User: The target is a SpoVG family protein from unclassified Candidatus Peregrinibacteria, possibly just one domain of it: MTDFQISDVRIIPVHPNGGLVAFASCIINRKLYLSSIAIHKKLDGSGLRLTYPTKKGSGKDFTIFHPLEPSLSKTMEEAVFAEYQRLYD

The starting binder is a nanobody, numbered sequentially: QVQLVESGGGLVQAGGSLRLSCAASGFTVSGQSAYWYRQAPGKEREWVAAIKGRSGRTRYADSVKGRFTISRDNAKNTVYLQMNSLKPEDTAVYYCNVLVYEGRGTVNSYWGQGTQVTVSA

Predicted complex (target, then binder):
């Protein structure tokens, strides 16, 4: 089975805006650096969620990157949220 | 030496029940988030259920809500998936996944080898 490792998570808090509370960066499998991952507080107070950076195209926003497998998405969430909560909760 | 071993799969008639087990060694499941995924032939692996970290809060894919229950027995170092009211569409290999927090922004993802569940009409 393929293992994912997320490491070197760094959190940069921002002035809250529409639920946005911070940006994160991390390294996947010690080989791929990703940054500009947005951390949002859910409006109902139920927790955190991530969004991935986008750019504008012909009338639509397109992600610059995003995880394709749900397992990678959840691994990234766990790593980022655990570090955010360790630092700011 | 981290290892996850799934068991409890098999052949069952529609409407029946099975309980899957995921026994962990080399780390403790207490406080770790755990997940069940499944993969049917010719399809991509899909998430089924989660039990979150210390809180133990559970979440389910819409397709299994009300029928499946994930749980964790910290004394036995085991994660379970109770599957009730099984349908032929639930036929798949089921995989256990545990995310182990190593501290300071590091998480490792571990997977078992899978256990086959086959639901006959």
């Amino acid at each position: 089975m393929t293992d994912f490792q997320i490491s070197d998570v760094r959190i940069i808090p921002v002035h809250p805006n529409g639920g946005l509370v911070a940006f994160a960066s991390c390294i996947i499998n010690r080989k791929l650096y990703l940054s500009s991952i947005a951390i949002h507080k859910k409006l109902d107070g139920s927790g955190l969620r991530l969004t991935y950076p986008t750019k504008k195209g012909s009338g639509k926003d397109f992600t610059i990157f995003h995880p394709l497998e749900p397992s990678l998405s959840k691994t990234m969430e766990e790593a980022v949220f655990a570090e955010y909560q360790r630092l700011y909760d | 030496q981290v290892q996850l071993v799934e068991s409890g799969g098999g052949l069952v008639q529609a409407g029946g029940s099975l309980r899957l087990s995921c026994a962990a060694s080399g780390f403790t499941v207490s406080g770790q988030s755990a997940y069940w995924y499944r993969q049917a032939p010719g399809k991509e692996r899909e998430w089924v259920a989660a039990i979150k970290g210390r809180s133990g809060r559970t979440r389910y894919a819409d397709s299994v809500k009300g029928r499946f229950t994930i749980s964790r027995d910290n004394a036995k170092n085991t994660v379970y998936l109770q599957m009730n009211s099984l349908k032929p569409e639930d036929t798949a290999v089921y995989y256990c996944n545990v995310l182990v927090y190593e501290g300071r922004g590091t998480v490792n993802s571990y997977w078992g080898q899978g256990t086959q569940v086959t639901v006959s009409a």

Reply: All structures and binding outcomes here are computed predictions, not measurements.

User: Does the binder's Tyr35Arg variant bind more tightly than the starting design?

Reply: No; predicted binding is weaker. Tyr35, in CDR1, lies against the target's Lys74 and hydrogen-bonds to its Glu78. With arginine, no reliable binding position emerges. It could pair with Glu78, but the lost ring and a positive charge near Lys74 may cost more.

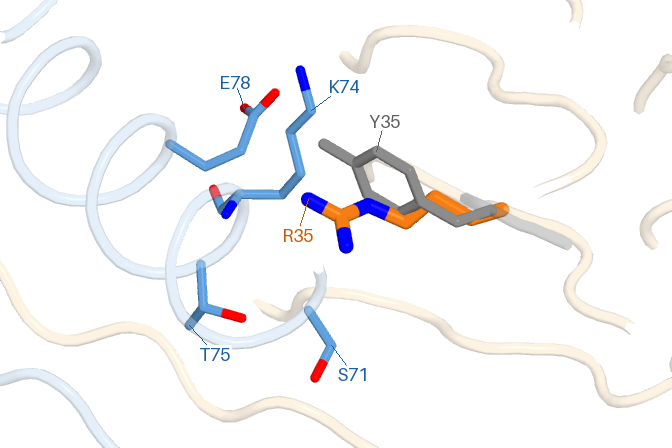
Tyr35Arg near target Lys74 and Glu78, with the old side chain gray, the new one orange and target residues blue. Here and below, any dashes link polar atoms that lie close in one sampled model; the discussion ignores those that don't recur across predictions.

User: True or false: Leu99Trp strengthens binding.

Reply: False; modelled binding gets weaker. Leu99, in CDR3, rests against Thr75 and Glu78 on a target helix. The variant's placement is uncertain, perhaps because tryptophan is too bulky there.

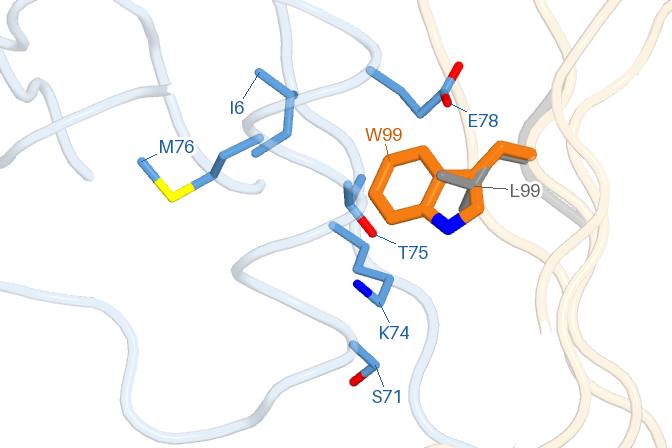
Leu99Trp laid onto the earlier design's pose, near target Thr75 and Glu78.

User: Give me a call on Tyr35Lys with Asn108Gln: keep, cut, or indifferent?

Reply: Cut; predicted binding worsens, with no dependable complex. Lysine removes Tyr35's ring, as arginine did, while glutamine lengthens the CDR3 side chain that hydrogen-bonds to target Gln5. Either could be responsible.

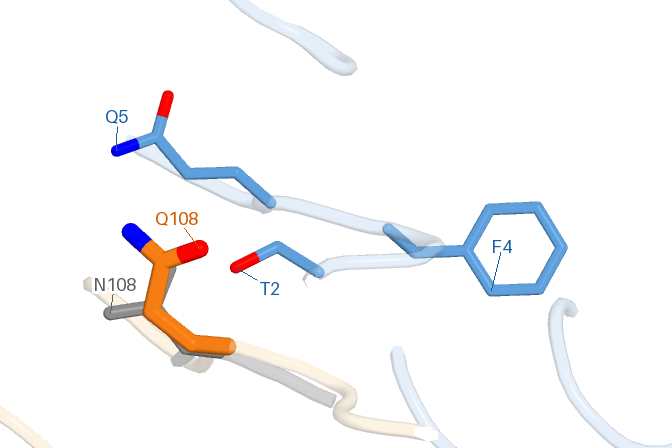
Asn108Gln near target Phe4 and Gln5.

User: Does Thr106Tyr bind more tightly than the running best?

Reply: No; computed binding is weaker, so the starting design stays. Thr106, in CDR3, nestles against Gln5 and Ser7 on a target strand. Tyrosine leaves the docking unresolved, and may fit poorly where a compact, branched side chain sat.

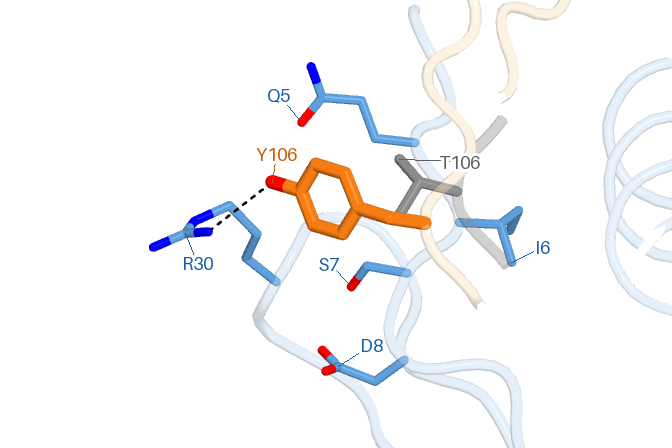
Thr106Tyr near target Gln5, Ser7 and Asp8.

User: True or false: Val107Tyr with Asn108Ile strengthens binding.

Reply: True; predicted binding improves greatly, and this becomes the running best. Val107, in CDR3, pairs its backbone with target Ile6 and touches Ala79. Tyrosine preserves both, reaches the target's Val9, Ala82 and Glu83, and hydrogen-bonds to Glu83's side chain and backbone. Ile108 gives up the hydrogen bond to target Gln5 and only grazes the surface.

Elsewhere, binder Tyr37 takes over from Tyr35 in hydrogen-bonding to target Glu78, binder Arg45 meets target Pro70, and binder Trp47 leaves target Lys74. A ring bridging strand and helix plausibly explains the gain, though the two changes are not separated.

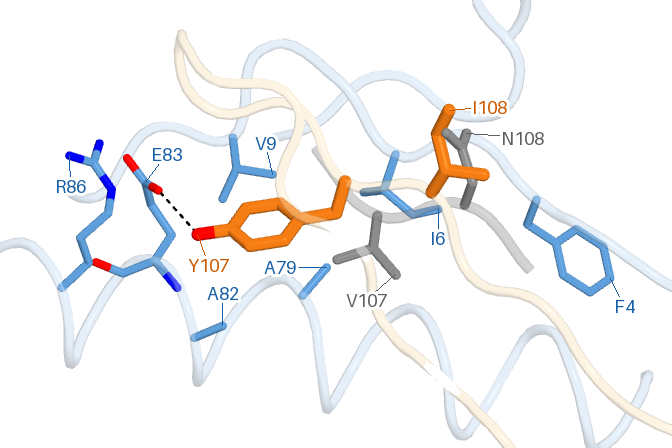
Val107Tyr and Asn108Ile with target Phe4, Ile6, Val9, Ala79, Ala82 and Glu83.

User: Keep, cut, or indifferent: Leu99Glu with Arg104Tyr?

Reply: Cut; modelled binding worsens sharply, with no trustworthy placement. Leu99 leans on target Glu78, so glutamate would bring like charges together. Arg104, in CDR3, only brushes target Asp8. Repulsion is a reasonable guess, but the tyrosine may contribute.

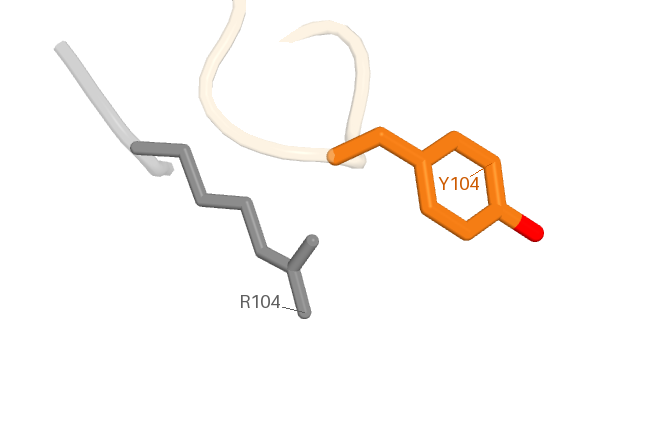
Arg104Tyr laid onto the earlier design's pose, with no target residue close enough to draw.

User: Does Tyr35Ile with Gly105Val bind more tightly than the running best?

Reply: No; predicted binding is much weaker, and the docking is uncertain. Tyr35 now rests on target Glu78, while Gly105, in CDR3, forms backbone hydrogen bonds with target Asp8 and Val9. Isoleucine removes the ring, and valine may obstruct a backbone shape that glycine adopts easily.

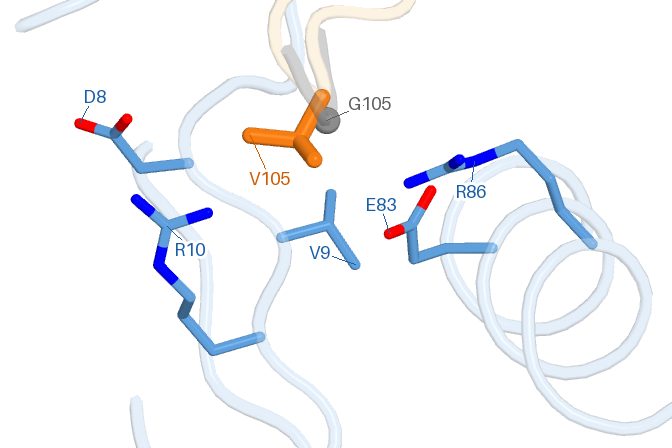
Gly105Val near target Asp8, Val9 and Glu83.

User: True or false: Gly105Val with Tyr107Trp strengthens binding.

Reply: False; computed binding gets much weaker, with no convincing complex. Valine again threatens the backbone pairing with target Asp8 and Val9. Tryptophan is larger than Tyr107 and lacks its hydroxyl for bonding to target Glu83. The blame cannot be divided.

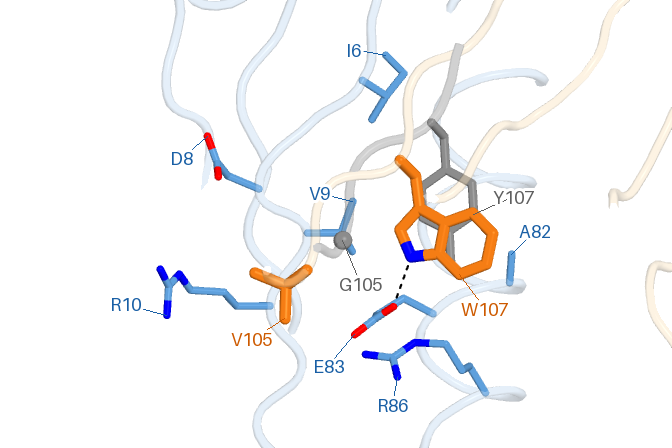
Tyr107Trp and Gly105Val near target Ile6, Asp8, Val9 and Glu83.

User: What is the call on Thr106Asn?

Reply: Cut; predicted binding worsens greatly. Asparagine still touches target Ser7 and adds a hydrogen bond to Asp8's backbone, but loses threonine's contact with Gln5. Binder Tyr35 regains its bond to target Glu78, while binder Tyr37 stops resting against that residue and binder Arg45 leaves target Pro70 and Ser71. The new hydrogen bonds apparently cannot offset the poorer fit.

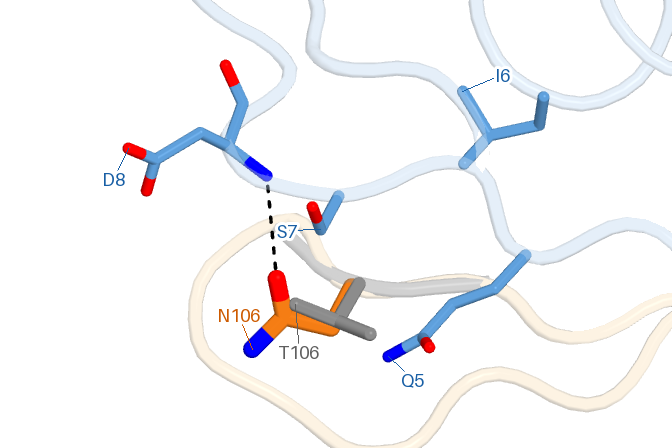
Thr106Asn with target Gln5, Ser7 and Asp8.

User: Does Thr106Ser bind more tightly than the running best?

Reply: No; modelled binding is far weaker, without a settled position. Serine keeps the hydroxyl but drops the methyl group beside target Gln5 and Ser7. Since tyrosine and asparagine also lose, threonine's branched shape, which suits extended strands, probably matters.

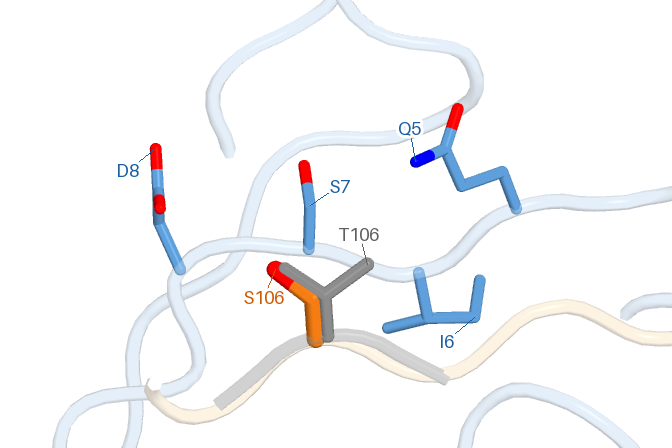
Thr106Ser near target Gln5 and Ser7.

User: True or false: Tyr101Thr with Ser109Asp strengthens binding.

Reply: False; predicted binding gets much weaker, and placement is unreliable. Both sit in CDR3. Tyr101 lies against target Arg86 and hydrogen-bonds to it, a reach threonine probably lacks. Ser109 pairs its backbone with target Phe4 and hydrogen-bonds to Thr75; aspartate would add negative charge near the target's Glu78. Either could hurt.

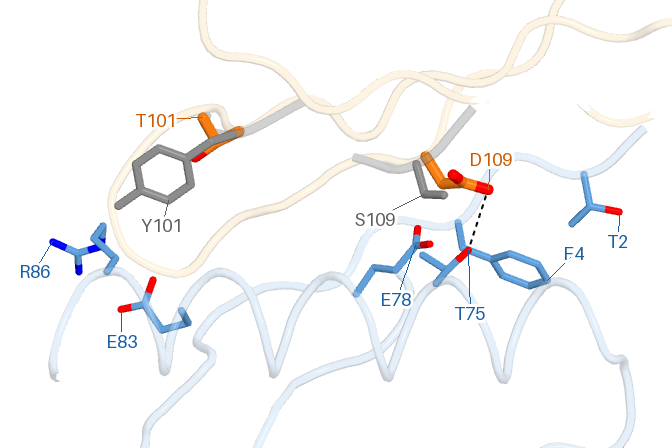
Ser109Asp and Tyr101Thr near target Phe4, Thr75, Glu78 and Arg86.

User: Keep, cut, or indifferent: Ser109Ala?

Reply: Keep; computed binding improves, making this the running best. Alanine retains the backbone pairing with target Phe4 and the contact with Thr75, losing only serine's hydrogen bond to Thr75. A small nonpolar group may suit this spot better, since a hydroxyl must shed water to enter an interface.

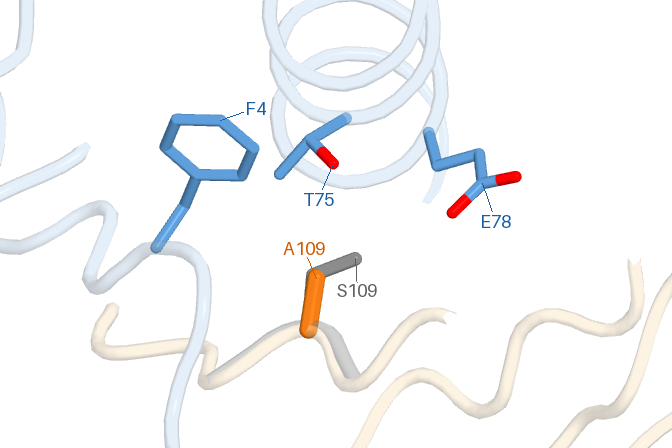
Ser109Ala with target Phe4, Thr75 and Glu78.

User: Does Tyr101Ser with Tyr107Gly bind more tightly than the running best?

Reply: No; predicted binding is far weaker, with no credible docking. Two rings disappear together: Tyr101's against target Arg86, and Tyr107's against target Val9, Ala79, Ala82 and Glu83. Serine and glycine are probably too small to replace those contacts.

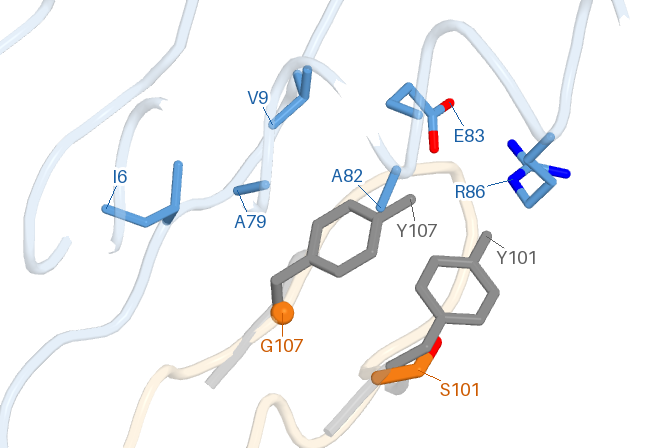
Tyr107Gly and Tyr101Ser laid onto the earlier design's pose, near target Val9, Ala82, Glu83 and Arg86.

User: True or false: Tyr107Leu with Ile108Val strengthens binding.

Reply: False; modelled binding gets much weaker, and the arrangement is uncertain. Leucine is hydrophobic, but its side chain cannot hydrogen-bond to target Glu83. Ile108 only skims target Phe4 and Gln5, so losing the tyrosine seems the likelier cause, though this pair cannot establish that.

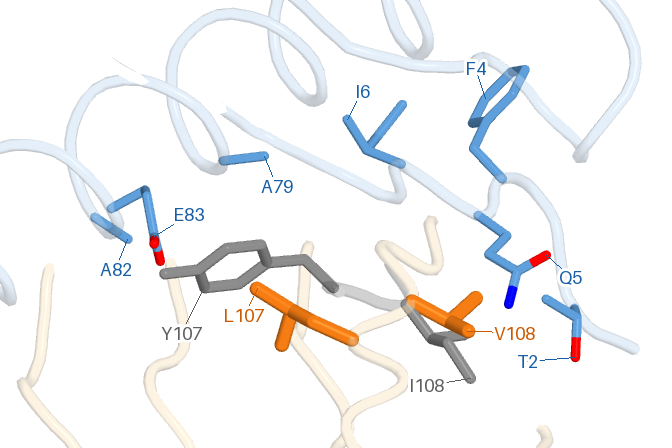
Tyr107Leu and Ile108Val laid onto the earlier design's pose, near target Phe4, Gln5, Ala79 and Glu83.

User: Give me a call on Arg104Pro with Ile108Leu.

Reply: Keep; predicted binding improves, and both changes enter the running best. Where Arg104 only brushed target Asp8, proline rests against target Arg86. Leu108 settles against target Gln5, which isoleucine hardly reached, and binder Gly105 gains a backbone hydrogen bond to target Glu83.

In exchange, the binder's Lys52 and Tyr101 lose hydrogen bonds to target Gln85 and Arg86 respectively, and its Thr106 leaves target Gln5. Proline may stiffen the loop while removing a positive charge near Arg86, but neither change can take sole credit.

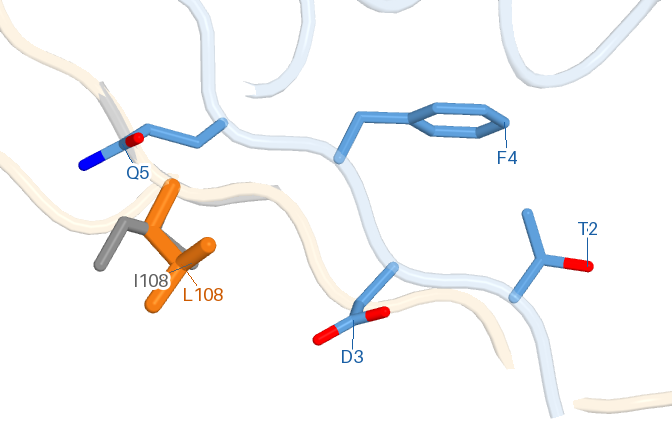
Ile108Leu with target Asp3, Phe4 and Gln5.

User: Does Tyr107Thr bind more tightly than the running best?

Reply: No; computed binding is far weaker, with no dependable placement. Tyr107 covers target Ala79, Ala82 and Glu83 and hydrogen-bonds to the last. Threonine has a hydroxyl too, but is much shorter. This lone change suggests that tyrosine's ring and reach matter.

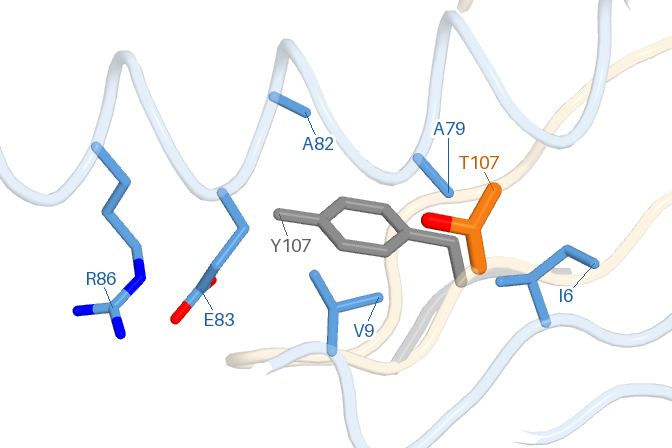
Tyr107Thr near target Ile6, Ala79, Ala82 and Glu83.

User: True or false: Pro104Arg with Ala109Leu strengthens binding.

Reply: False; predicted binding gets much weaker, and the docking is unresolved. Arginine replaces proline's contact with target Arg86 with a like charge. Earlier designs docked with Arg104, however, so suspicion falls more on leucine crowding the space where Ala109 meets target Phe4 and Thr75.

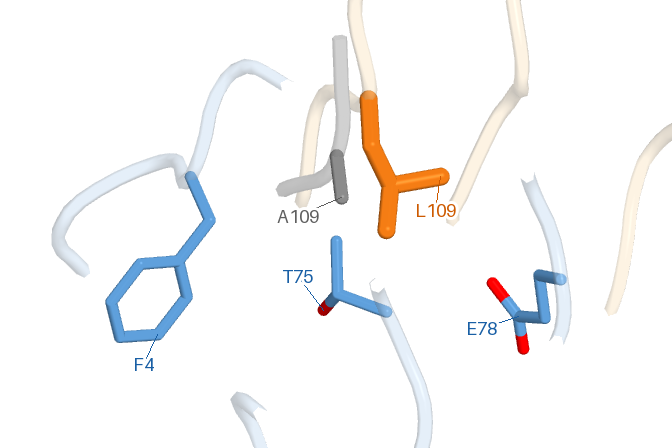
Ala109Leu near target Phe4, Thr75 and Glu78.

User: Keep, cut, or indifferent: Arg59Leu with Asn97Gln?

Reply: Cut; modelled binding worsens sharply. Arg59, in CDR2, just grazes target Ser46, and leucine makes no lasting contact. In CDR3, Gln97 hydrogen-bonds to target Glu78, which asparagine scarcely reached, while binder Thr106 loses its contact with target Ser7. These small shifts do not explain so large a drop.

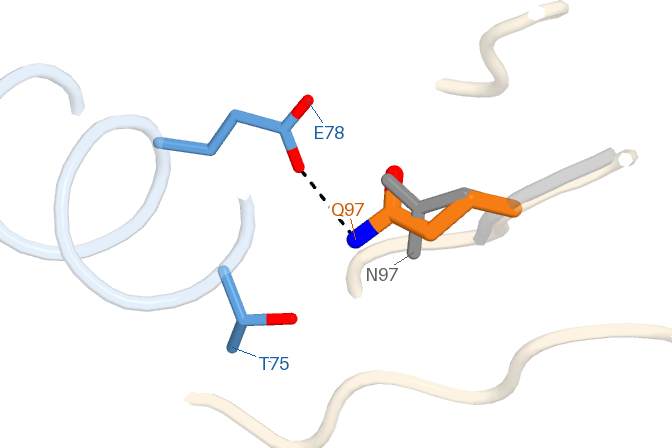
Asn97Gln with target Thr75 and Glu78.

User: Does Pro104Gln with Leu108Phe bind more tightly than the running best?

Reply: No; predicted binding is weaker. Glutamine loses proline's contact with target Arg86, while phenylalanine touches target Gln5 as leucine did. Binder Tyr101 regains its hydrogen bond to Arg86 and binder Thr106 returns to Gln5, but binder Gly105 loses its bond to target Glu83. This partly reverses the shifts seen when proline arrived, hinting that it shapes the loop, although phenylalanine may contribute.

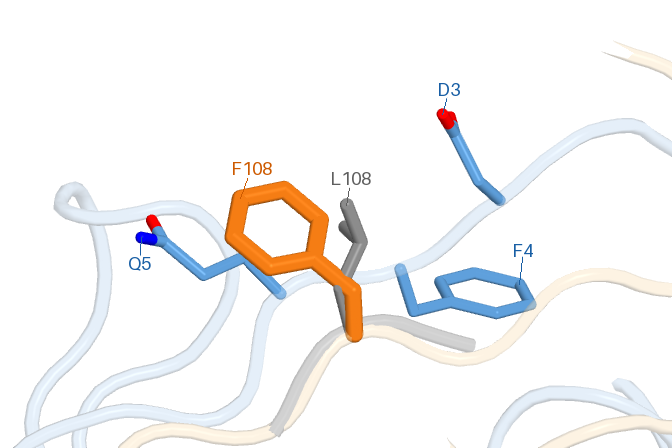
Leu108Phe with target Asp3, Phe4 and Gln5.

User: Which design comes out best overall?

Reply: The one carrying Arg104Pro, Val107Tyr, Asn108Leu and Ser109Ala, all in CDR3. It is predicted to bind far better than the start, with a confidently modelled interface: QVQLVESGGGLVQAGGSLRLSCAASGFTVSGQSAYWYRQAPGKEREWVAAIKGRSGRTRYADSVKGRFTISRDNAKNTVYLQMNSLKPEDTAVYYCNVLVYEGPGTYLAYWGQGTQVTVSA

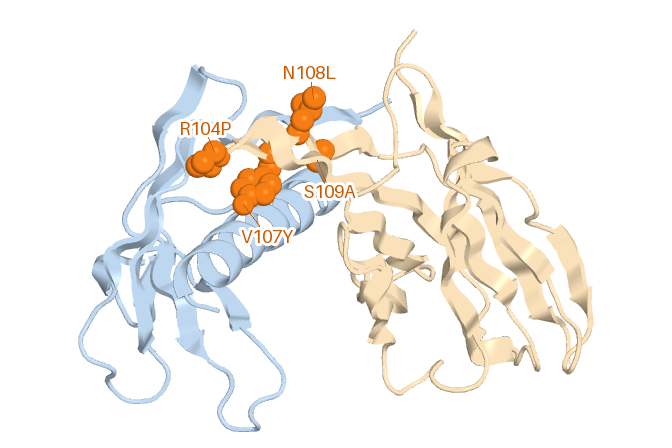
The whole final complex, with the target pale blue, the binder pale orange and side chains that differ from the start as orange spheres.

User: What does this target want from a binder?

Reply: The predictions favor an extended CDR3 running along a target strand, with side chains reaching the neighboring helix. The binder's Gly105, Tyr107, Ala109 and Trp111 make backbone hydrogen bonds with the target's Asp8 and Val9, Ile6, Phe4 and Thr2, respectively.

On the binder, they favor tyrosine at 107, covering target Ala79 and Ala82 and bonding to Glu83; branched threonine at 106; and small, nonpolar alanine at 109. Pro104 beside target Arg86 and Leu108 against target Gln5 are supported as a pair. Binder Tyr35 and Leu99 are worth retaining against target Glu78, as are Gly105 and Tyr101, though those two were only changed alongside other residues. The framework's Tyr37, Arg45 and Trp111 contact the target helix from Pro70 to Glu78, but were never varied.

The predictions argue against replacing the binder's Tyr107 or Thr106, putting positive charge at 35 or bulk at 99, and, less certainly, adding acids near target Glu78 or enlarging binder residues 105 and 109. Here, fit appears to matter more than an extra hydrogen bond.